Biochemist: The target is an RNI-like protein from Omphalotaceae: MTLVIRPSLCARLNTFIAGESDTGSGVYVSEKAFIEFIRLCPEMRLLSLDSHTNLGKDALLAIAESCPKLEALRITGHDRSHGKVDDKALAALATACETNAGLVKNLRDFNLTDQTVGGNERAIKKLQKARKSLIIRNGETKGDHVWEWGMDEGPDVVWVKGKMEFFTPETYAYY

The starting minibinder is: MSPAARRESDRLLAHQRRLVTARANGLASPELDRRIDRALDRIVRFDEREGTMETLHKAIFSVLKMAPKQ

The predicted pose of the binder on its target:
């Protein structure tokens, strides 16, 4: 192990929150370092990783395999840098879920805002078919069209049972 | 956290960062590793007293950011 982290410390972690979207601080975390860490975390229930743009298929599968109790997952991109949680990464997770009914069975919320998920929606629908209670969020926090709509950030995009819904910041504020 | 608690959290993080940076810069030794472990123990105990995990999350994140990227 190349990480200077005591395994017994990680064994009890049920929550881990790291990174900032505004500063992009998560871009400095390598996929290798993250995988070494997450393999030590069997009790993880909430994992929130803003601006972690170097995490792709291998990290996603490692999270799923290492964290059987996981309930909420957030891996966001950076507003000017696409991440590596893309259609191929999601398809790999979906395939793993199809062959193992217990894999991420407790996961209810997966937020991918600003990651590199393509617009064909195929991988999102495949994953939700394998995990029907899973809500997937993939929005875009910035873009030229956001300025045209008079908003500071793009709308939240929420996928429920393979259907896409939009939530604007104005609608979001009333909830 | 109170302002005083935030200052102590910052001091604990600064100390931990100096030790991890020294290790990353080639000063690794069993003694340095023991000091890093003790710095983490202080952080854990501090967060327990304050009812939070914030300092521990920042300490772990600092280690992840400084790990060799290959």
């Amino acid at each position: 192990m190349t990480l200077v982290i005591r395994p017994s410390l990680c064994a009890r972690l049920n929550t881990f929150i790291a990174g900032e979207s505004d500063t992009g601080s998560g871009v400095y975390v390598s996929e290798k370092a993250f995988i070494e860490f997450i393999r030590l975390c069997p009790e993880m229930r909430l994992l929130s990783l803003d601006s972690h743009t170097n995490l792709g298929k291998d990290a996603l599968l490692a999270i799923a395999e290492s964290c059987p109790k996981l309930e909420a997952l957030r891996i966001t991109g950076h507003d000017r840098s696409h991440g590596k949680v893309d259609d191929k990464a999601l398809a790999a997770l979906a395939t793993a879920c199809e062959t193992n009914a217990g894999l991420v069975k407790n996961l209810r919320d997966f937020n991918l805002t600003d990651q590199t998920v393509g617009g064909n929606e195929r991988a999102i629908k495949k994953l939700q078919k394998a995990r029907k209670s899973l809500i997937i969020r993939n929005g875009e926090t910035k873009g030229d069209h956001v300025w045209e709509w008079g908003m500071d950030e793009g709308p939240d995009v929420v996928w429920v049972k393979g259907k896409m819904e939009f939530f604007t910041p104005e609608t979001y504020a009333y909830y | 956290m109170s302002p005083a608690a935030r200052r102590e959290s910052d001091r604990l993080l600064a100390h931990q960062r100096r030790l991890v940076t020294a290790r990353a810069n080639g000063l690794a030794s069993p003694e340095l590793d023991r000091r890093i472990d003790r710095a983490l123990d202080r952080i854990v105990r501090f967060d327990e007293r304050e009812g939070t995990m914030e300092t521990l999350h920042k300490a772990i994140f600092s280690v992840l950011k400084m790990a060799p990227k290959q």

Structural biologist: Every structure and binding effect discussed here is a computational prediction rather than a measurement.

Biochemist: Is changing the binder's histidine 57 to phenylalanine, phenylalanine 61 to lysine and glutamine 70 to methionine expected to enhance or reduce affinity?

Structural biologist: To reduce it greatly. In the parent sequence, helix 3's His57 hydrogen-bonds to the backbone of target Thr15 and Ile17, Phe61 covers a patch including target Ala18 and Val29, and terminal Gln70 meets target Lys32. The variant has no reliable placement, but phenylalanine cannot make those hydrogen bonds, and lysine probably suits that patch poorly.

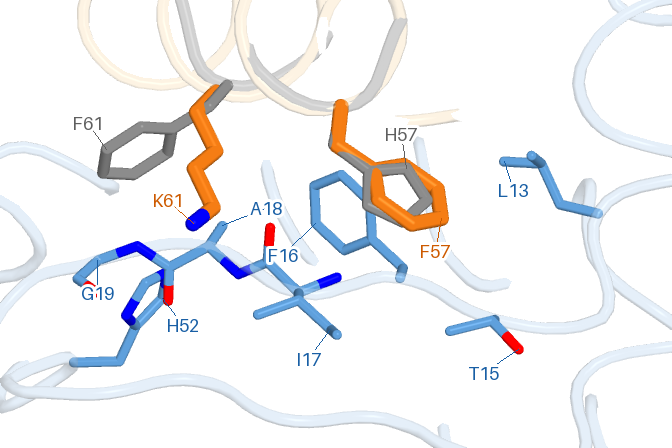
Histidine 57 to phenylalanine and phenylalanine 61 to lysine, overlaid on the parent's pose near target Thr15, Ile17 and Ala18, with old side chains gray, new ones orange and target residues blue. Dashes in these pictures mark polar contacts in a single prediction; the text counts only contacts that most of the models share.

Biochemist: With isoleucine 36 to alanine and aspartate 37 to proline, would the complex be more or less stable?

Structural biologist: Less stable, as modelled. In helix 2, Ala36 only grazes target Val4, which isoleucine rests against, and Pro37 loses aspartate's faint contact with target Arg6. Proline may also distort the helix.

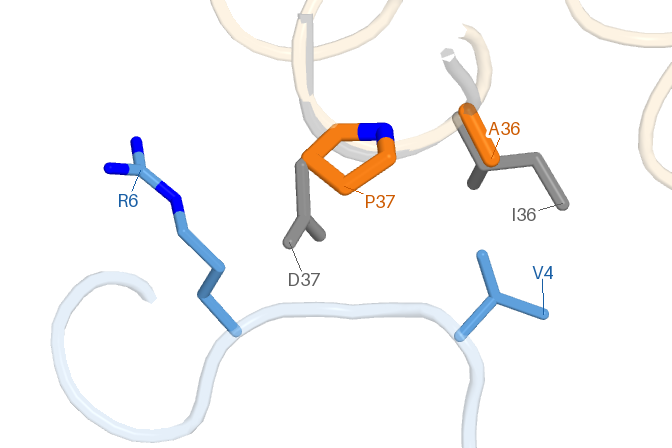
Isoleucine 36 to alanine and aspartate 37 to proline, with target Val4 and Arg6.

Biochemist: True or false: a design with arginine 23 to glutamine, aspartate 41 to valine and phenylalanine 61 to valine binds about as well as the parent sequence?

Structural biologist: False; predicted binding is far worse. Helix 1's residue 23 nearly loses target Val4, helix 2's residue 41 loses its salt bridge to target Arg6, and Val61 reaches only Ala18 of the ring's broad target patch.

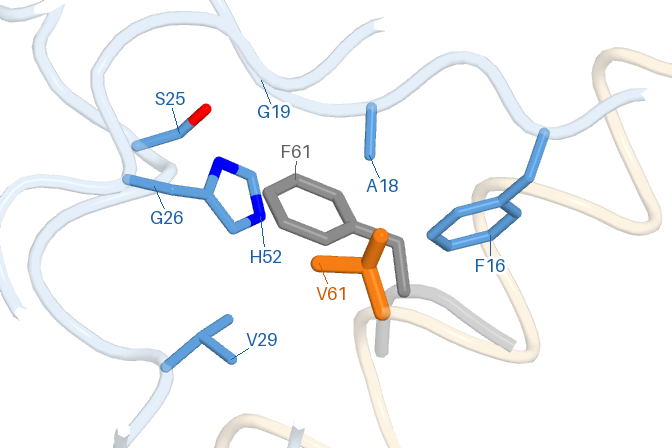
Phenylalanine 61 to valine, with target Ala18, Gly26 and Val29.

Biochemist: Do arginine 23 to leucine and leucine 64 to isoleucine make a better binder?

Structural biologist: No, a much poorer one in the prediction. Leu23 hardly reaches target Val4. On helix 3, Ile64 keeps target Phe16, Val29, Ala33 and Phe37 but loses Leu3, so shape may matter in this hydrophobic pocket.

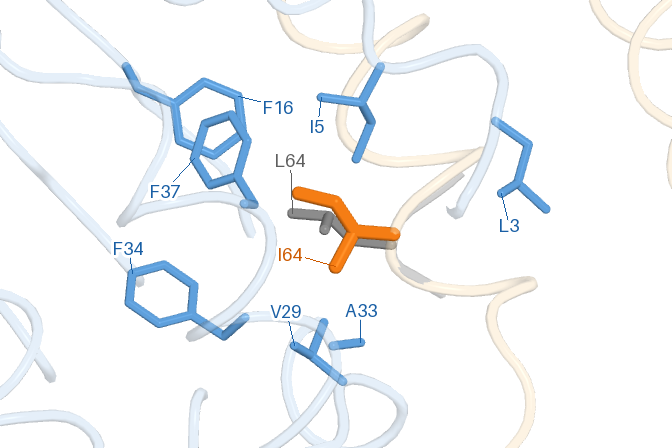
Leucine 64 to isoleucine, among target Leu3, Phe16, Val29 and Phe37.

Biochemist: After methionine 53 to threonine and isoleucine 60 to phenylalanine, both in helix 3, how does binding compare?

Structural biologist: It is predicted to be worse. Thr53 gives up light contacts with target Leu13 and Thr15. Ile60 sits against target Phe16 and Phe37, whereas Phe60 leaves Phe37 for Ile5, Leu9, Cys10 and Leu13. Touching more residues need not mean fitting better.

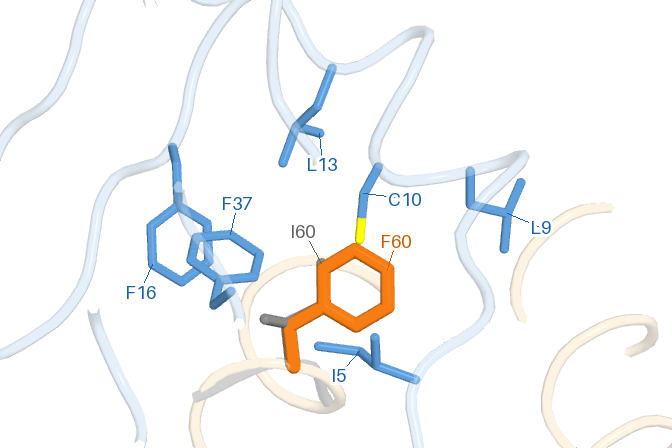
Isoleucine 60 to phenylalanine, with target Leu9, Phe16 and Phe37.

Biochemist: Does a design with arginine 23 to lysine, aspartate 37 to histidine and valine 44 to alanine bind more or less avidly?

Structural biologist: Far less avidly, by computation. The original residues meet target Val4, Arg6 and Leu9 respectively, the last two only lightly. With no dependable model of the new complex, contacts cannot explain the drop.

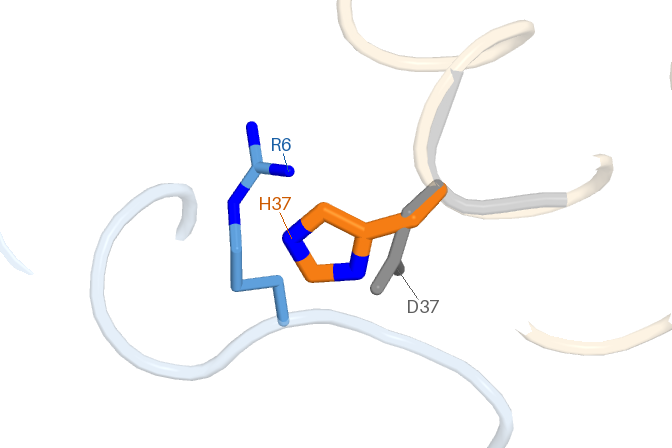
Aspartate 37 to histidine, overlaid on the parent's pose beside target Arg6.

Biochemist: Should arginine 23 to glutamate with lysine 69 to asparagine raise or lower affinity?

Structural biologist: It is expected to lower it. Glu23 still meets target Val4. In the binder's tail, Asn69 keeps target Ser30 but loses lysine's hydrogen bond to the Tyr28 backbone. Target Arg6 also switches its salt bridge from binder Asp41 to Asp33.

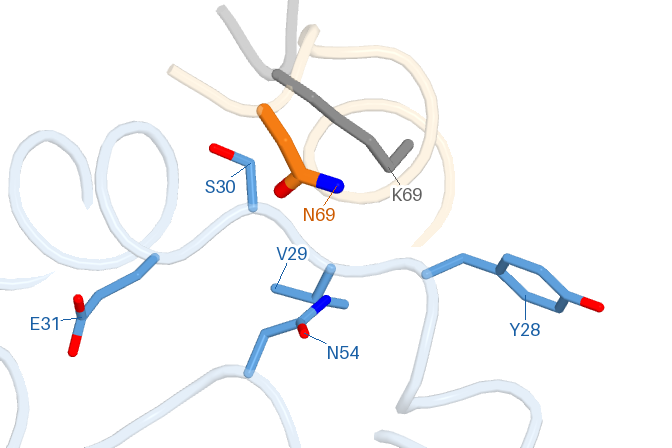
Lysine 69 to asparagine, near target Tyr28 and Ser30.

Biochemist: Would valine 44 to glycine and isoleucine 60 to valine stabilize or destabilize the complex?

Structural biologist: The prediction is strong destabilization, and the binder's placement becomes uncertain. Both changes trim hydrophobic side chains, facing target Leu9 and Phe16 respectively, and glycine may loosen helix 2.

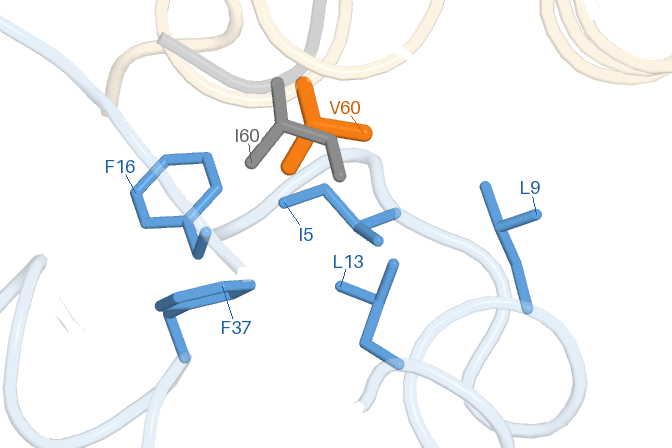
Isoleucine 60 to valine, overlaid on the parent's pose near target Phe16 and Phe37.

Biochemist: Valine 44 to phenylalanine with isoleucine 60 to valine leaves binding about equal: true or false?

Structural biologist: False; modelled binding is worse than the parent sequence's. Val60 retains target Phe16 and Phe37, while Phe44 lies against target Leu9 and Arg12. The drop is smaller than with Gly44, suggesting that alongside Val60, a hydrophobic side chain at 44 is preferable to none.

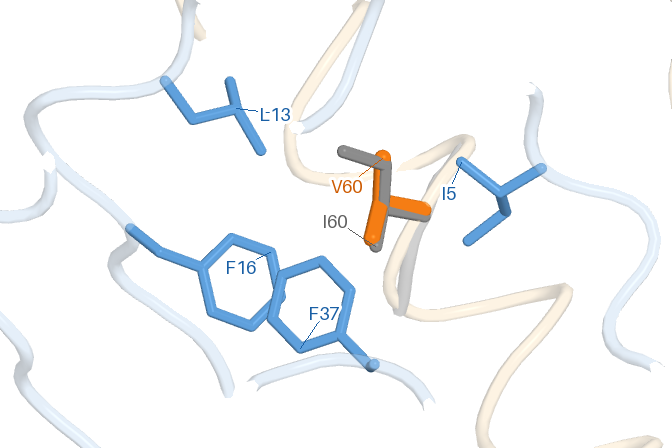
Isoleucine 60 to valine, with target Phe16 and Phe37.

Biochemist: Is a design with isoleucine 36 to leucine and phenylalanine 61 to tyrosine a better binder?

Structural biologist: No, it is computed to be poorer. Leu36 loses target Val4. Tyr61 keeps much of the ring's patch and adds hydrogen bonds to target His52 and the Gly26 backbone, which may not repay the cost of taking a hydroxyl out of water.

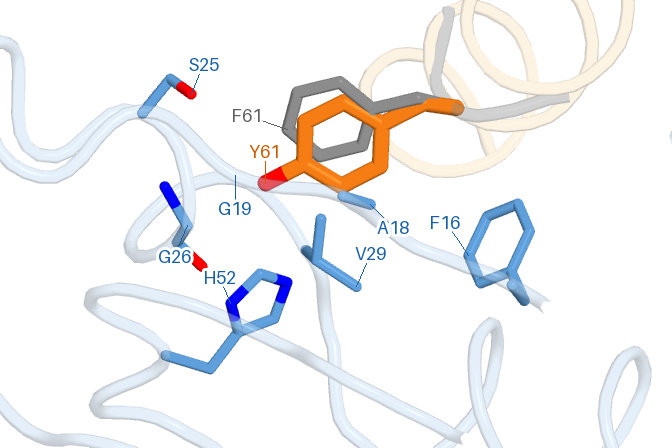
Phenylalanine 61 to tyrosine, with target Gly26, Val29 and His52.

Biochemist: How does binding compare following methionine 53 to arginine and phenylalanine 61 to glutamine?

Structural biologist: Much worse in the prediction, with no trustworthy arrangement of the complex. Polar side chains replace hydrophobic ones beside target Leu13 and over target Ala18 and Val29, plausibly a poor match for those surfaces.

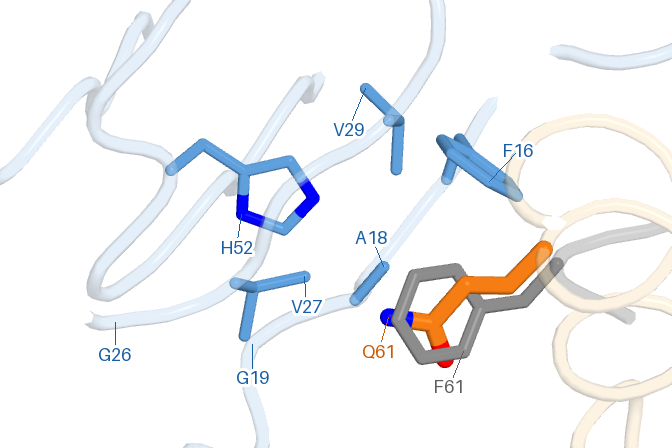
Phenylalanine 61 to glutamine, near target Ala18 and Val29.

Biochemist: With arginine 23 to glycine, leucine 56 to isoleucine and phenylalanine 61 to tyrosine, is binding more or less avid?

Structural biologist: It is expected to be far less avid. Gly23 loses target Val4, while helix 3's Ile56 preserves contact with target Leu9. Tyr61 hydrogen-bonds to the backbone of target Ser25 and Gly26. Both tyrosine designs also lose a Val4 contact, so tyrosine's own effect is unclear.

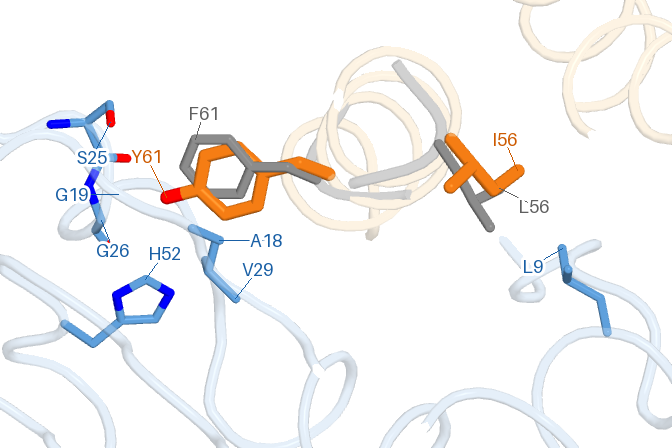
Leucine 56 to isoleucine and phenylalanine 61 to tyrosine, with target Leu9, Ser25 and Gly26.

Biochemist: Are aspartate 41 to glutamine and leucine 64 to methionine expected to enhance or reduce affinity?

Structural biologist: To reduce it sharply. No convincing complex emerges. Neutral glutamine cannot keep the salt bridge to target Arg6, and flexible methionine may fill leucine's pocket less well.

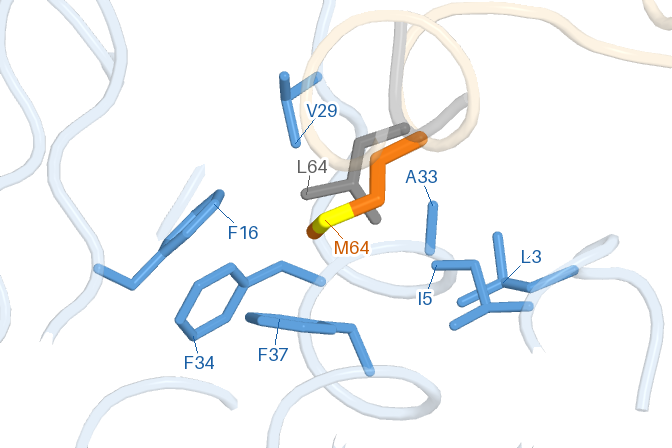
Leucine 64 to methionine, overlaid on the parent's pose among target Leu3, Phe16 and Phe37.

Biochemist: Would arginine 34 to glutamate and lysine 65 to valine make the complex more or less stable?

Structural biologist: More stable, as predicted, so this becomes the parent sequence. Helix 2's residue 34 has no steady target contact either way. Helix 3's Val65 meets target Tyr28 as lysine does, perhaps offering the ring a better hydrophobic partner. Binder Gln70 also gains a backbone hydrogen bond with target Lys32.

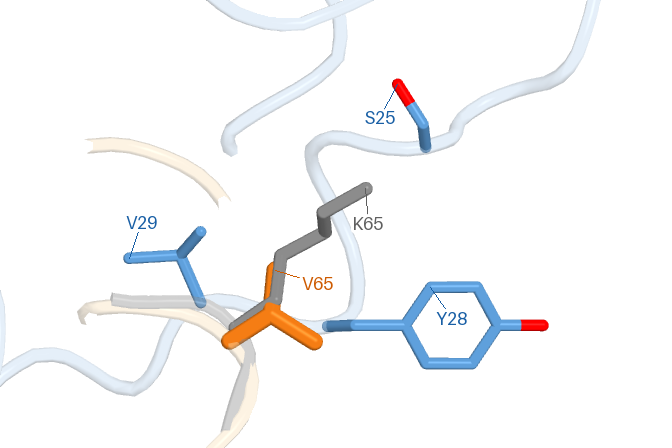
Lysine 65 to valine, beside target Tyr28.

Biochemist: True or false: adding aspartate 37 to asparagine, aspartate 41 to tryptophan and glutamate 50 to glutamine leaves binding about equal?

Structural biologist: False; predicted binding improves, and all three helix 2 changes carry forward. Both aspartates surrender salt bridges to target Arg6, but Asn37 stays against it and binder Glu34 now pairs with its charge. Trp41 covers target Ser8 and Leu9, and binder Leu40 also gains Leu9, suggesting useful hydrophobic burial. Residue 50 makes no steady target contact before or after.

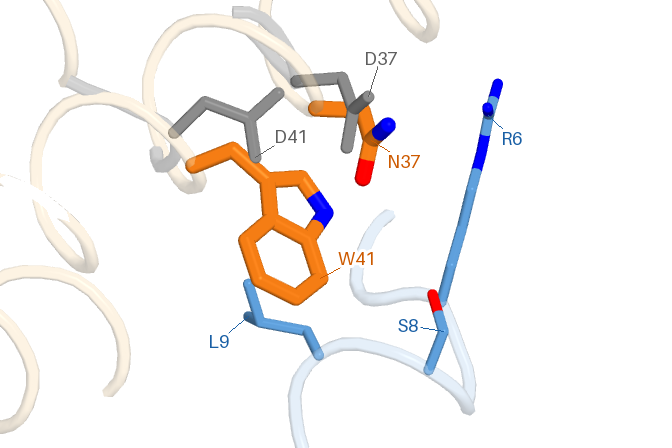
Aspartate 37 to asparagine and aspartate 41 to tryptophan, with target Arg6, Ser8 and Leu9.

Biochemist: Do asparagine 37 to aspartate, tryptophan 41 to aspartate and valine 65 to lysine give a better binder?

Structural biologist: No, a poorer one in the model. Asp41 takes back target Arg6 from binder Glu34, but tryptophan's cover of target Ser8 and Leu9 disappears. Asp37 only brushes target Arg6, and Lys65 still meets target Tyr28. This supports the three replaced residues as a group.

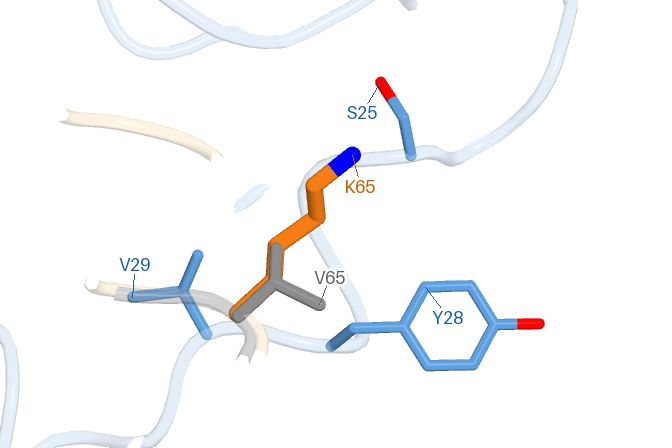
Valine 65 to lysine, beside target Tyr28.

Biochemist: Which design is best overall?

Structural biologist: The one with Glu34, Asn37, Trp41, Gln50 and Val65, predicted to bind far better than the start, with a confidently modelled interface: MSPAARRESDRLLAHQRRLVTARANGLASPELDERINRALWRIVRFDERQGTMETLHKAIFSVLVMAPKQ

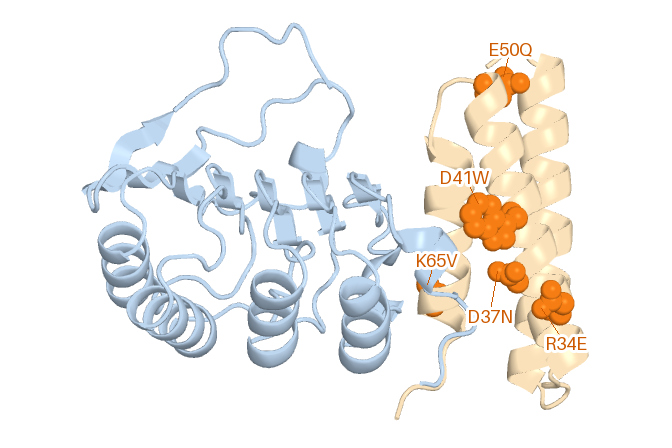
The final complex, with the target pale blue, the binder pale orange and side chains differing from the start as orange spheres.

Biochemist: What does this target want from a binder?

Structural biologist: The predictions favor a largely hydrophobic helix 3: Ile60 and Leu64 against target Phe16 and Phe37, Phe61 over target Ala18 and Val29, and Val65 beside target Tyr28, with His57 hydrogen-bonding to the target's strand backbone. They also favor binder Arg23 and Ile36 against target Val4, an acidic partner such as Glu34 for target Arg6, and bulky Trp41 over target Leu9.

They disfavor designs with small or polar residues at binder position 61, reshaped side chains at 60 or 64, or glycine or proline at the helical positions tried. Since the changes come in groups, these single-residue preferences remain inferences.